User: The target is the cell shape determination protein CcmA, from Bacteria candidate phyla.

Target sequence: MDRDDKIDSIIGKSTVINGDIKVDGATKIDGTVEGNITAKDSLIVGRDAVVKGTIVCKSAIIGGQVQGNVTAHEIVELQSGARVAGDIVCKGIIIKDGVFFEGNCRMSQKTKEKQEK

Starting antibody Fv, numbered sequentially along each chain: VH: EVQLVESGGGLVQPGGSLRLSCAASGFTFSSYAMNWVRQAPGKGLEWVGQIFNKPQSYTTHYAESVKGRFTISRDDSKNSLYLQMNSLKTEDTAVYYCARTAKRDRGLDYWGQGTTVTVSS VL: DIVMTQTPLSLSVTPGQPASISCKSSQSYFEDLDSLFLNWVLQKPGQSPQRLIYEASNRASGVPDRFSGSGSGTDFTLKISRVEAEDVGVYYCMQTLMNPTFGQGTKLEIK

Backbone model:
């Protein structure tokens, strides 16, 4: 993601949100969210961030902690130091060295297949 | 054989409290997210809330209609799910079911028989 | 919350005839992805609910092949090719993409 002009919203490191979040643009979470997150675009979960809840997004880059399920239409990248406990649904996943992931990953690209070979 | 058995229902006045239990057997309870679903007399199904397992730090979620009043907990050593209901309202009158989230979030695959809660003056 | 709307709310069907139930969600995040979290539940008279269909089109164990589900995005359909007396009950669609929500239910009766 191009940092210079792509982030529409930033939830700061000292912020705690107890509730659901809906965003249309690219968003970075550096704080704590206890609730569900719906993002129409890319979501970045920063290294100090904690998300307790379900994430639905286009793409995700996760450097912090997620305690819940992640559903992405495209790619999920788990960066070094990330911790994810929950199931991930996505078209592709990138897992860097030093990631803790406990859960199932399911690739979603075959949701309409009737003629699979 | 998977079994879920709810208990603790009864008659209570508005503003009162009640605690429901769900005893689970026939599966590894600690590996599943668990749900409460209710059905008011003559009405449809309404999801009440969910509690995840230990890897998800027992995270809970609630329907807006019960948020702040109901608390879901579980004791994996006793294979038991609980619903603490406070500040009860007449619209909370329902049969309460516990239900298991299937693996890979493939719906609610097993349901209990339900326990009846009546909130009436 | 995602609102699930079913039509019709009741059906009266002659045995052997087909039945069709529509379920529409209030929003779609990603068309093909929504179907992975769409379920159908049947509650027969005097019984607890039971899972019928998961992932929009997959029958749960023990469900006869006369039941089929389809759909994507916001529009989903449950079909029964030939209704039998044992199919009487209330059918609910349910989404689990976010906090689970049910449709209002469709009561199926034999005429």
């Amino acid at each position: 993601m191009d940092r210079d002009d792509k982030i529409d919203s930033i939830i700061g490191k000292s912020t705690v949100i107890n509730g659901d979040i809906k965003v249309d643009g690219a968003t970075k979470i550096d704080g704590t969210v206890e609730g569900n997150i719906t993002a129409k675009d890319s979501l970045i979960v920063g290294r100090d961030a904690v998300v307790k809840g379900t994430i639905v997004c286009k793409s995700a880059i996760i450097g912090g902690q997620v305690q819940g399920n992640v559903t992405a239409h495209e790619i999920v990248e788990l960066q070094s130091g990330a911790r994810v406990a929950g199931d991930i649904v996505c078209k592709g996943i990138i897992i860097k060295d030093g990631v803790f992931f406990e859960g199932n990953c399911r690739m979603s690209q075959k949701t309409k297949e009737k003629q699979e070979k | 054989e998977v079994q879920l058995v709810e208990s603790g229902g009864g008659l209570v006045q508005p503003g009162g409290s009640l605690r429901l239990s769900c005893a689970a057997s026939g599966f590894t309870f600690s590996s599943y997210a668990m749900n409460w679903v209710r059905q008011a007399p003559g009405k449809g199904l309404e999801w009440v809330g969910q509690i995840f397992n230990k890897p998800q730090s027992y995270t809970t979620h609630y329907a807006e209609s019960v948020k702040g009043r109901f608390t879901i907990s579980r004791d994996d050593s006793k294979n038991s799910l609980y619903l603490q209901m406070n500040s009860l309202k007449t619209e909370d009158t329902a049969v309460y079911y516990c239900a298991r989230t299937a693996k890979r979030d493939r719906g609610l695959d097993y349901w209990g028989q339900g326990t009846t809660v009546t909130v009436s003056s | 919350d995602i609102v699930m709307t079913q039509t019709p709310l009741s059906l009266s069907v002659t045995p052997g005839q087909p039945a069709s139930i529509s379920c529409k969600s209030s929003q779609s995040y990603f068309e093909d992805l929504d179907s992975l979290f769409l379920n159908w539940v049947l509650q027969k008279p005097g019984q607890s609910p039971q899972r019928l269909i998961y992932e929009a089109s997959n029958r749960a164990s023990g469900v006869p092949d006369r039941f089929s589900g389809s759909g994507s995005g916001t529009d989903f359909t449950l079909k029964i090719s030939r209704v039998e007396a044992e199919d009487v009950g209330v059918y609910y669609c349910m989404q689990t993409l976010m906090n689970p929500t049910f449709g209002q239910g469709t009561k199926l009766e034999i005429k």

Advisor: Every structure and binding outcome here is a computed prediction, not a measurement.

User: What does light-chain D32H do?

Advisor: It is predicted to diminish binding sharply. This CDR-L1 aspartate has no steady target contact, and the histidine variant cannot be placed reliably, so contacts do not explain the loss.

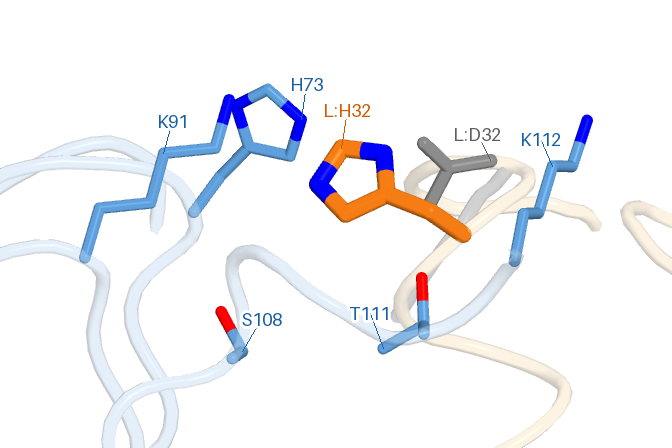
Light-chain D32H overlaid on the baseline pose, with the old side chain gray, the new one orange and target residues, including H73 and K91, blue. These views use one predicted model apiece and draw its polar contacts as dashes; the description keeps to bonds found in a majority of the models.

User: And light-chain D32Y?

Advisor: Tyrosine is also expected to hurt badly. It replaces a small acid with a bulky ring, but no dependable pose emerges to show why that matters.

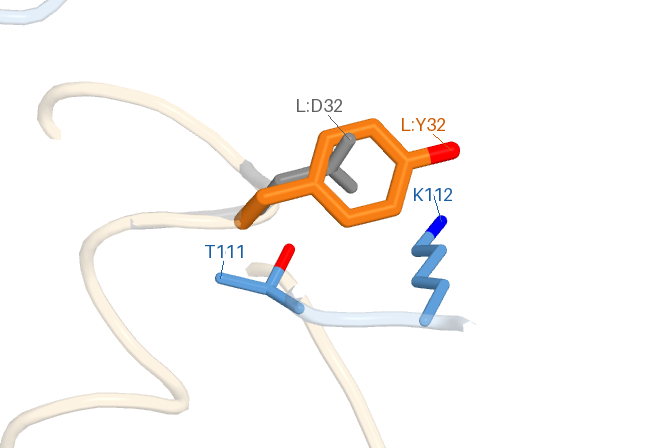
Light-chain D32Y overlaid on the baseline pose near target T111 and K112.

User: What about heavy-chain F52N?

Advisor: Predicted binding falls steeply. In CDR-H2, F52 only grazes target N69, and the asparagine's contacts are uncertain. The ring may support the loop's shape in a way a small polar group cannot.

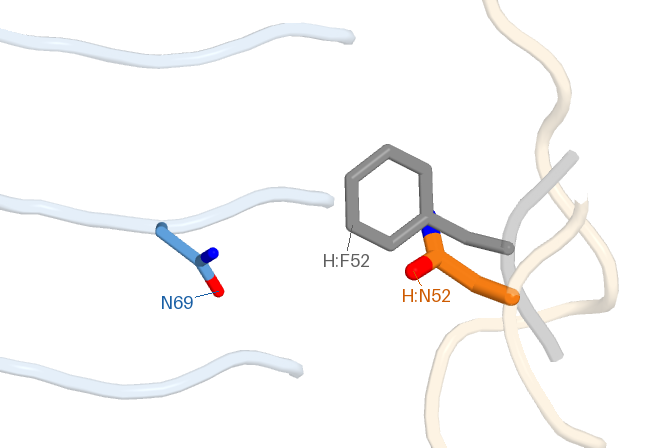
Heavy-chain F52N beside target N69.

User: How does light-chain L36Y fare?

Advisor: It is expected to hurt. The CDR-L1 leucine rests against target S108. Tyrosine may be too large for that spot, though the variant has no reliable pose to confirm it.

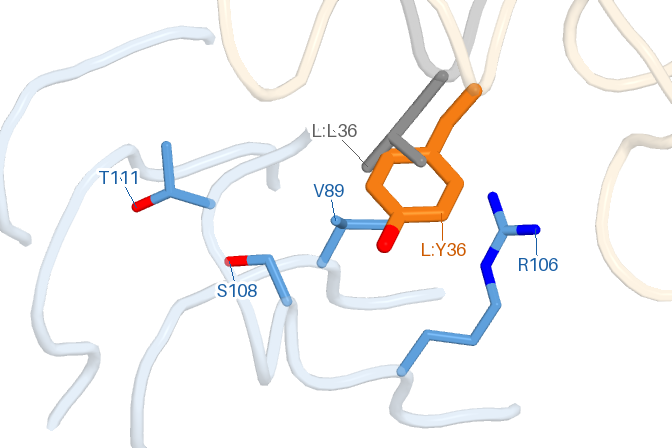
Light-chain L36Y with target V89, R106, S108 and T111.

User: What if heavy-chain R104Q is combined with light-chain Q27W and M98A?

Advisor: Together they are predicted to diminish binding. In the baseline, R104 brushes target D87 and R106, Q27 brushes target K22, and M98 in CDR-L3 lies against target N36 and V56. Alanine could forfeit that packing, but the pose is uncertain and no mutation can be blamed alone.

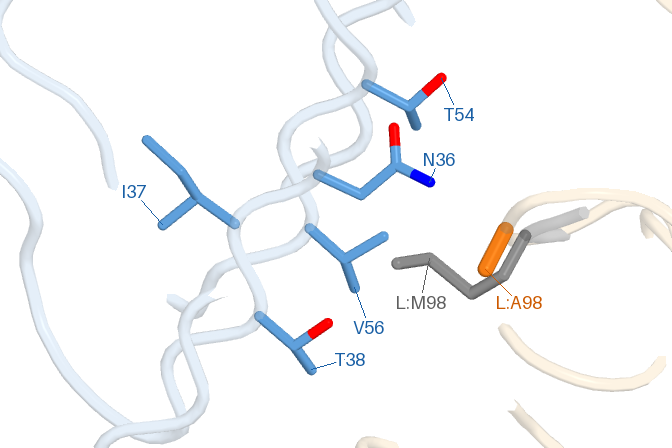
Light-chain M98A with target N36, T38 and V56.

User: What happens with light-chain D32Q?

Advisor: It is expected to hurt greatly, and its placement is unresolved. Histidine, tyrosine and glutamine all add size and remove negative charge, so the loop may prefer a short acid here.

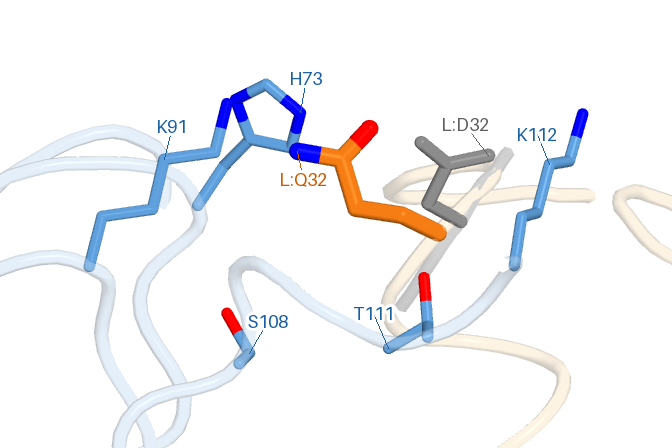
Light-chain D32Q overlaid on the baseline pose near target H73, K91 and K112.

User: And light-chain L33S?

Advisor: A large drop in binding is predicted. This CDR-L1 leucine leans on target H73. The variant's contacts are unknown, but serine probably offers too little nonpolar surface to cover the ring.

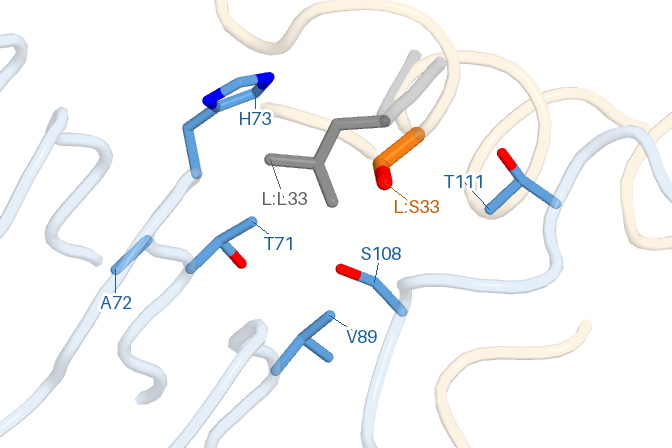
Light-chain L33S overlaid on the baseline pose near target T71, H73 and V89.

User: What does light-chain E55W do?

Advisor: It is predicted to boost binding, and this variant becomes the baseline. The CDR-L2 glutamate's salt bridge with target R106 gives way to tryptophan packing against the same arginine, whose flat charged group suits an aromatic face.

Elsewhere, heavy-chain R106 loses its like-charge encounter with target R106, now lying against target N69 and hydrogen bonding to T71. Heavy-chain Q56 also gains contact with target A85. The benefit may partly reflect these rearrangements.

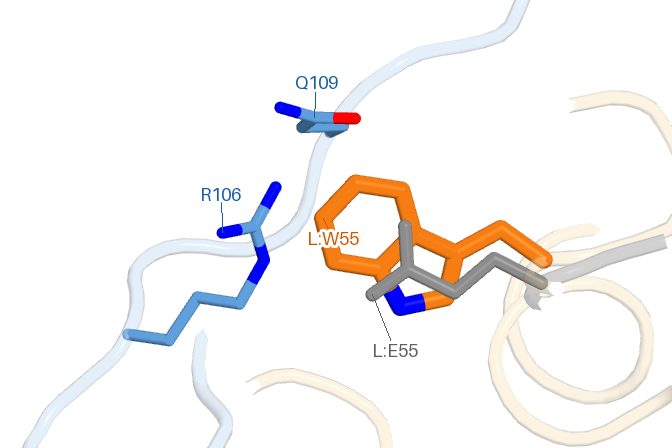
Light-chain E55W with target R106 and Q109.

User: How about heavy-chain R106K with light-chain S28Y and F30Y?

Advisor: The combination is expected to hurt severely. In the baseline, heavy-chain R106 engages target N69 and T71, light-chain S28 has no steady partner, and light-chain F30 nestles among target K40, C57, K58 and H73. Even conservative swaps might disturb such fits, but without a trustworthy pose or separate variants the cause stays open.

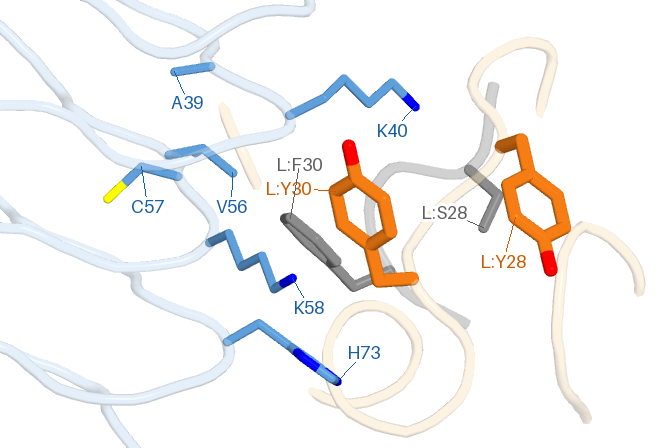
Light-chain F30Y and S28Y overlaid on the baseline pose near target K40, C57, K58 and H73.

User: And heavy-chain Q56N with light-chain Q27D and D32R?

Advisor: These are predicted to diminish binding greatly, and the pose shifts. Shortening heavy-chain Q56 trades a hydrogen bond to target N69 for one to the G86 backbone. Light-chain Q27D loses a hydrogen bond to target K22. Light-chain D32, which in this baseline hydrogen bonds to target H73, becomes a positive charge near target K110.

The heavy chain gains contacts while CDR-L1 loses packing on target V56, K58 and T71. Repulsion may contribute, but its effect is not isolated.

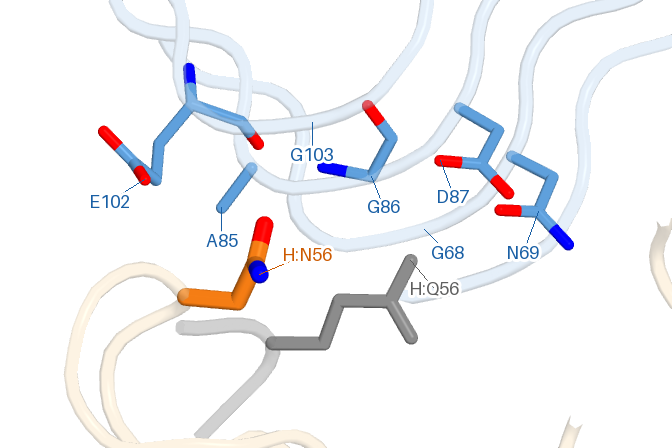
Heavy-chain Q56N with target N69, A85, G86 and E102.

User: What about light-chain M98D?

Advisor: Predicted binding diminishes sharply. Methionine covers target N36 and V56, whereas the aspartate variant cannot be positioned with confidence. A short, charged group probably suits this partly nonpolar patch poorly.

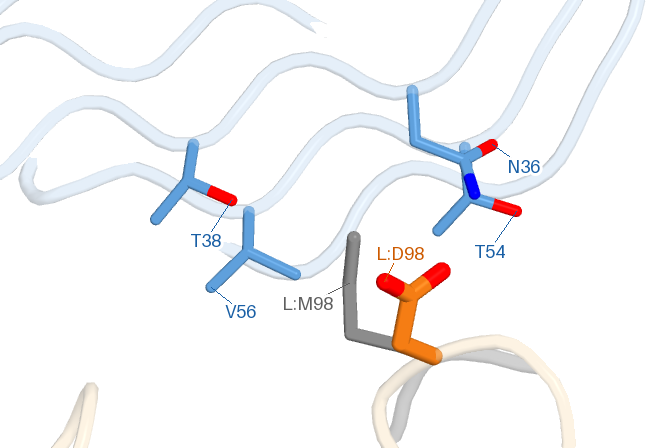
Light-chain M98D overlaid on the baseline pose near target N36, T38 and V56.

User: How does heavy-chain R106Q fare?

Advisor: It is expected to hurt a great deal. The CDR-H3 arginine lies along target N69 and hydrogen bonds to T71. Glutamine may lack the necessary reach or charge, although its own contacts are unresolved.

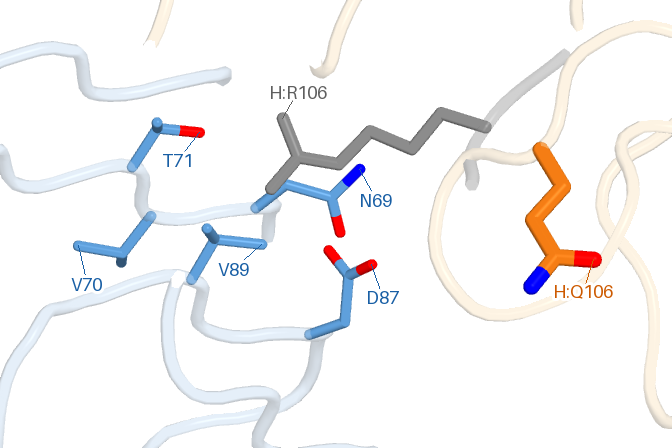
Heavy-chain R106Q overlaid on the baseline pose near target N69, T71 and D87.

User: And light-chain M98L?

Advisor: Leucine is expected to help, and joins E55W in the baseline. It keeps contact with target N36 and meets T38 in place of V56. Given the aspartate result and the alanine-containing variant, this position seems to favor a sizable nonpolar side chain.

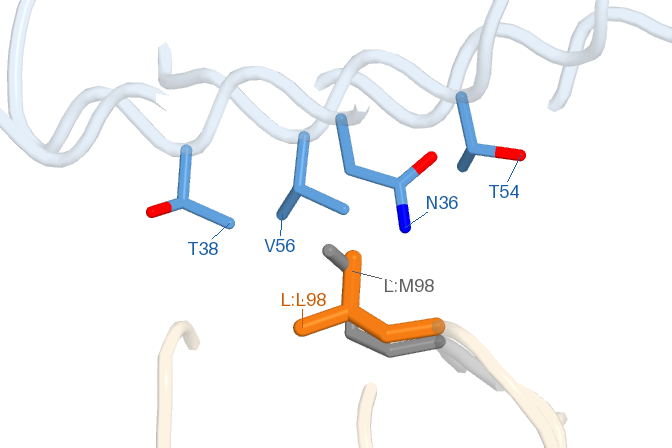
Light-chain M98L with target N36, T38, T54 and V56.

User: What about heavy-chain P55A with light-chain D34L and T96S?

Advisor: The set is predicted to boost binding, and all three enter the baseline. Heavy-chain P55 presses on target E102, while alanine only skims A85 and E102. Neither light-chain position has a steady target contact before or after.

Light-chain Y29 gains packing on target K40, but light-chain L98 leaves target T38, and heavy-chain R104 loses a backbone hydrogen bond to target R106. These contacts neither clearly explain the gain nor single out a mutation.

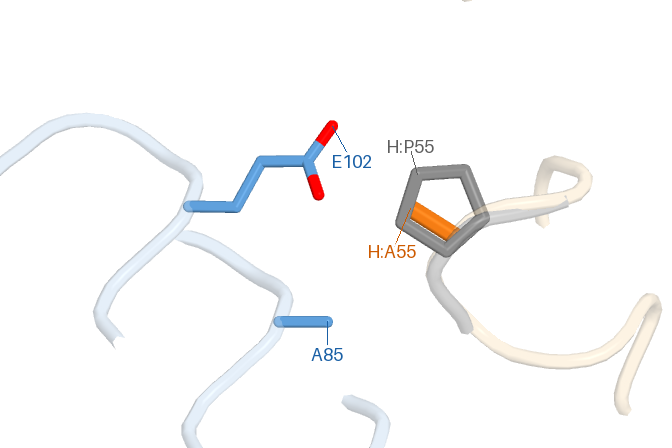
Heavy-chain P55A with target A85 and E102.

User: What does light-chain N99P do?

Advisor: It is predicted to diminish binding. The CDR-L3 asparagine hydrogen bonds to target N36, while proline merely rests against it. The missing bond or a more constrained backbone could be responsible.

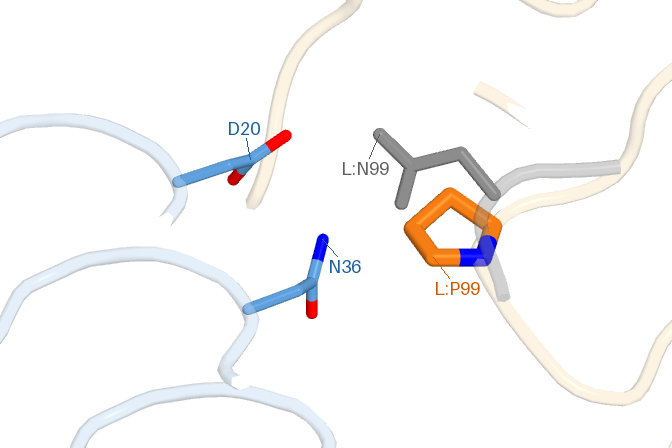
Light-chain N99P with target D20 and N36.

User: And heavy-chain S57D and R106T with light-chain Y29E?

Advisor: This variant is expected to hurt. S57D exchanges a hydrogen bond to target Q67 for a salt bridge with K52. Y29E gains a salt bridge with target K40 but leaves T38, and light-chain F30 loses target K40 and K58.

R106T only grazes target N69, giving up hydrogen bonds to T71 and the V70 backbone, plus a salt bridge with D87. The new charge pairs apparently cannot offset the combined losses.

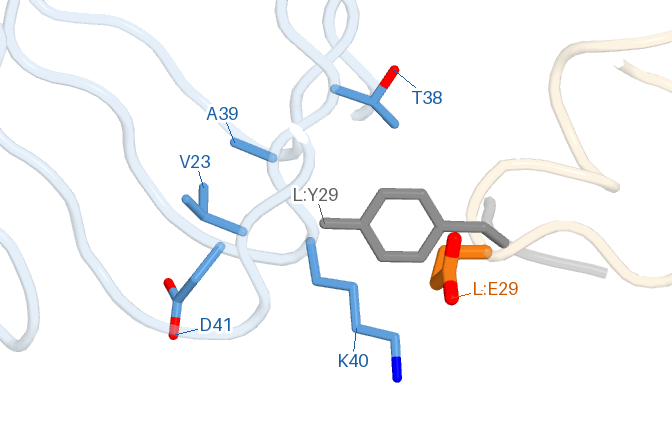
Light-chain Y29E with target T38, K40 and D41.

User: Which design is best overall?

Advisor: The one carrying heavy-chain P55A and light-chain D34L, E55W, T96S and M98L. It is predicted to bind far better than the start, with moderate confidence in the modelled interface.

Its sequence: VH: EVQLVESGGGLVQPGGSLRLSCAASGFTFSSYAMNWVRQAPGKGLEWVGQIFNKAQSYTTHYAESVKGRFTISRDDSKNSLYLQMNSLKTEDTAVYYCARTAKRDRGLDYWGQGTTVTVSS VL: DIVMTQTPLSLSVTPGQPASISCKSSQSYFEDLLSLFLNWVLQKPGQSPQRLIYWASNRASGVPDRFSGSGSGTDFTLKISRVEAEDVGVYYCMQSLLNPTFGQGTKLEIK

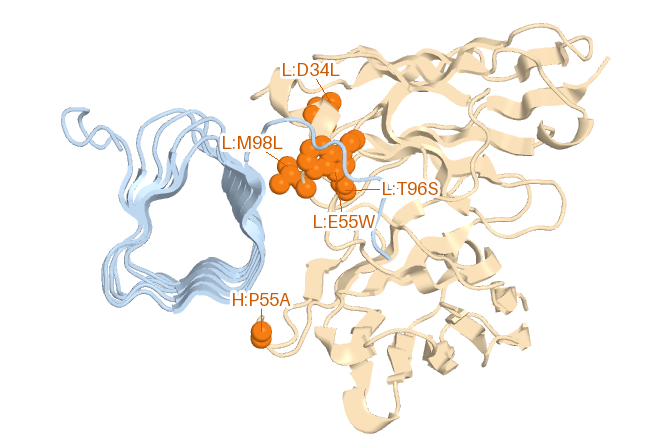
The final complex, with the target pale blue, the binder pale orange and side chains that differ from the start as orange spheres.

User: What does this target want from a binder?

Advisor: The predictions favor aromatic and nonpolar light-chain contacts: F30 among target K40, C57, K58 and H73, L33 on target H73, L36 on target S108, W55 on target R106, and L98 on target N36 and V56.

They also favor specific polar partners: heavy-chain R106 reaching target N69, V70, T71 and D87, light-chain D32 bonding to target H73, and light-chain N99 bonding to target N36. Heavy-chain F52, against target G68, appears to need its ring.

They argue against enlarging light-chain D32 or L36, putting small polar residues at light-chain 33 or 98, placing proline at light-chain 99, or shortening heavy-chain R106. Added salt bridges alone are a poor guide to predicted binding here.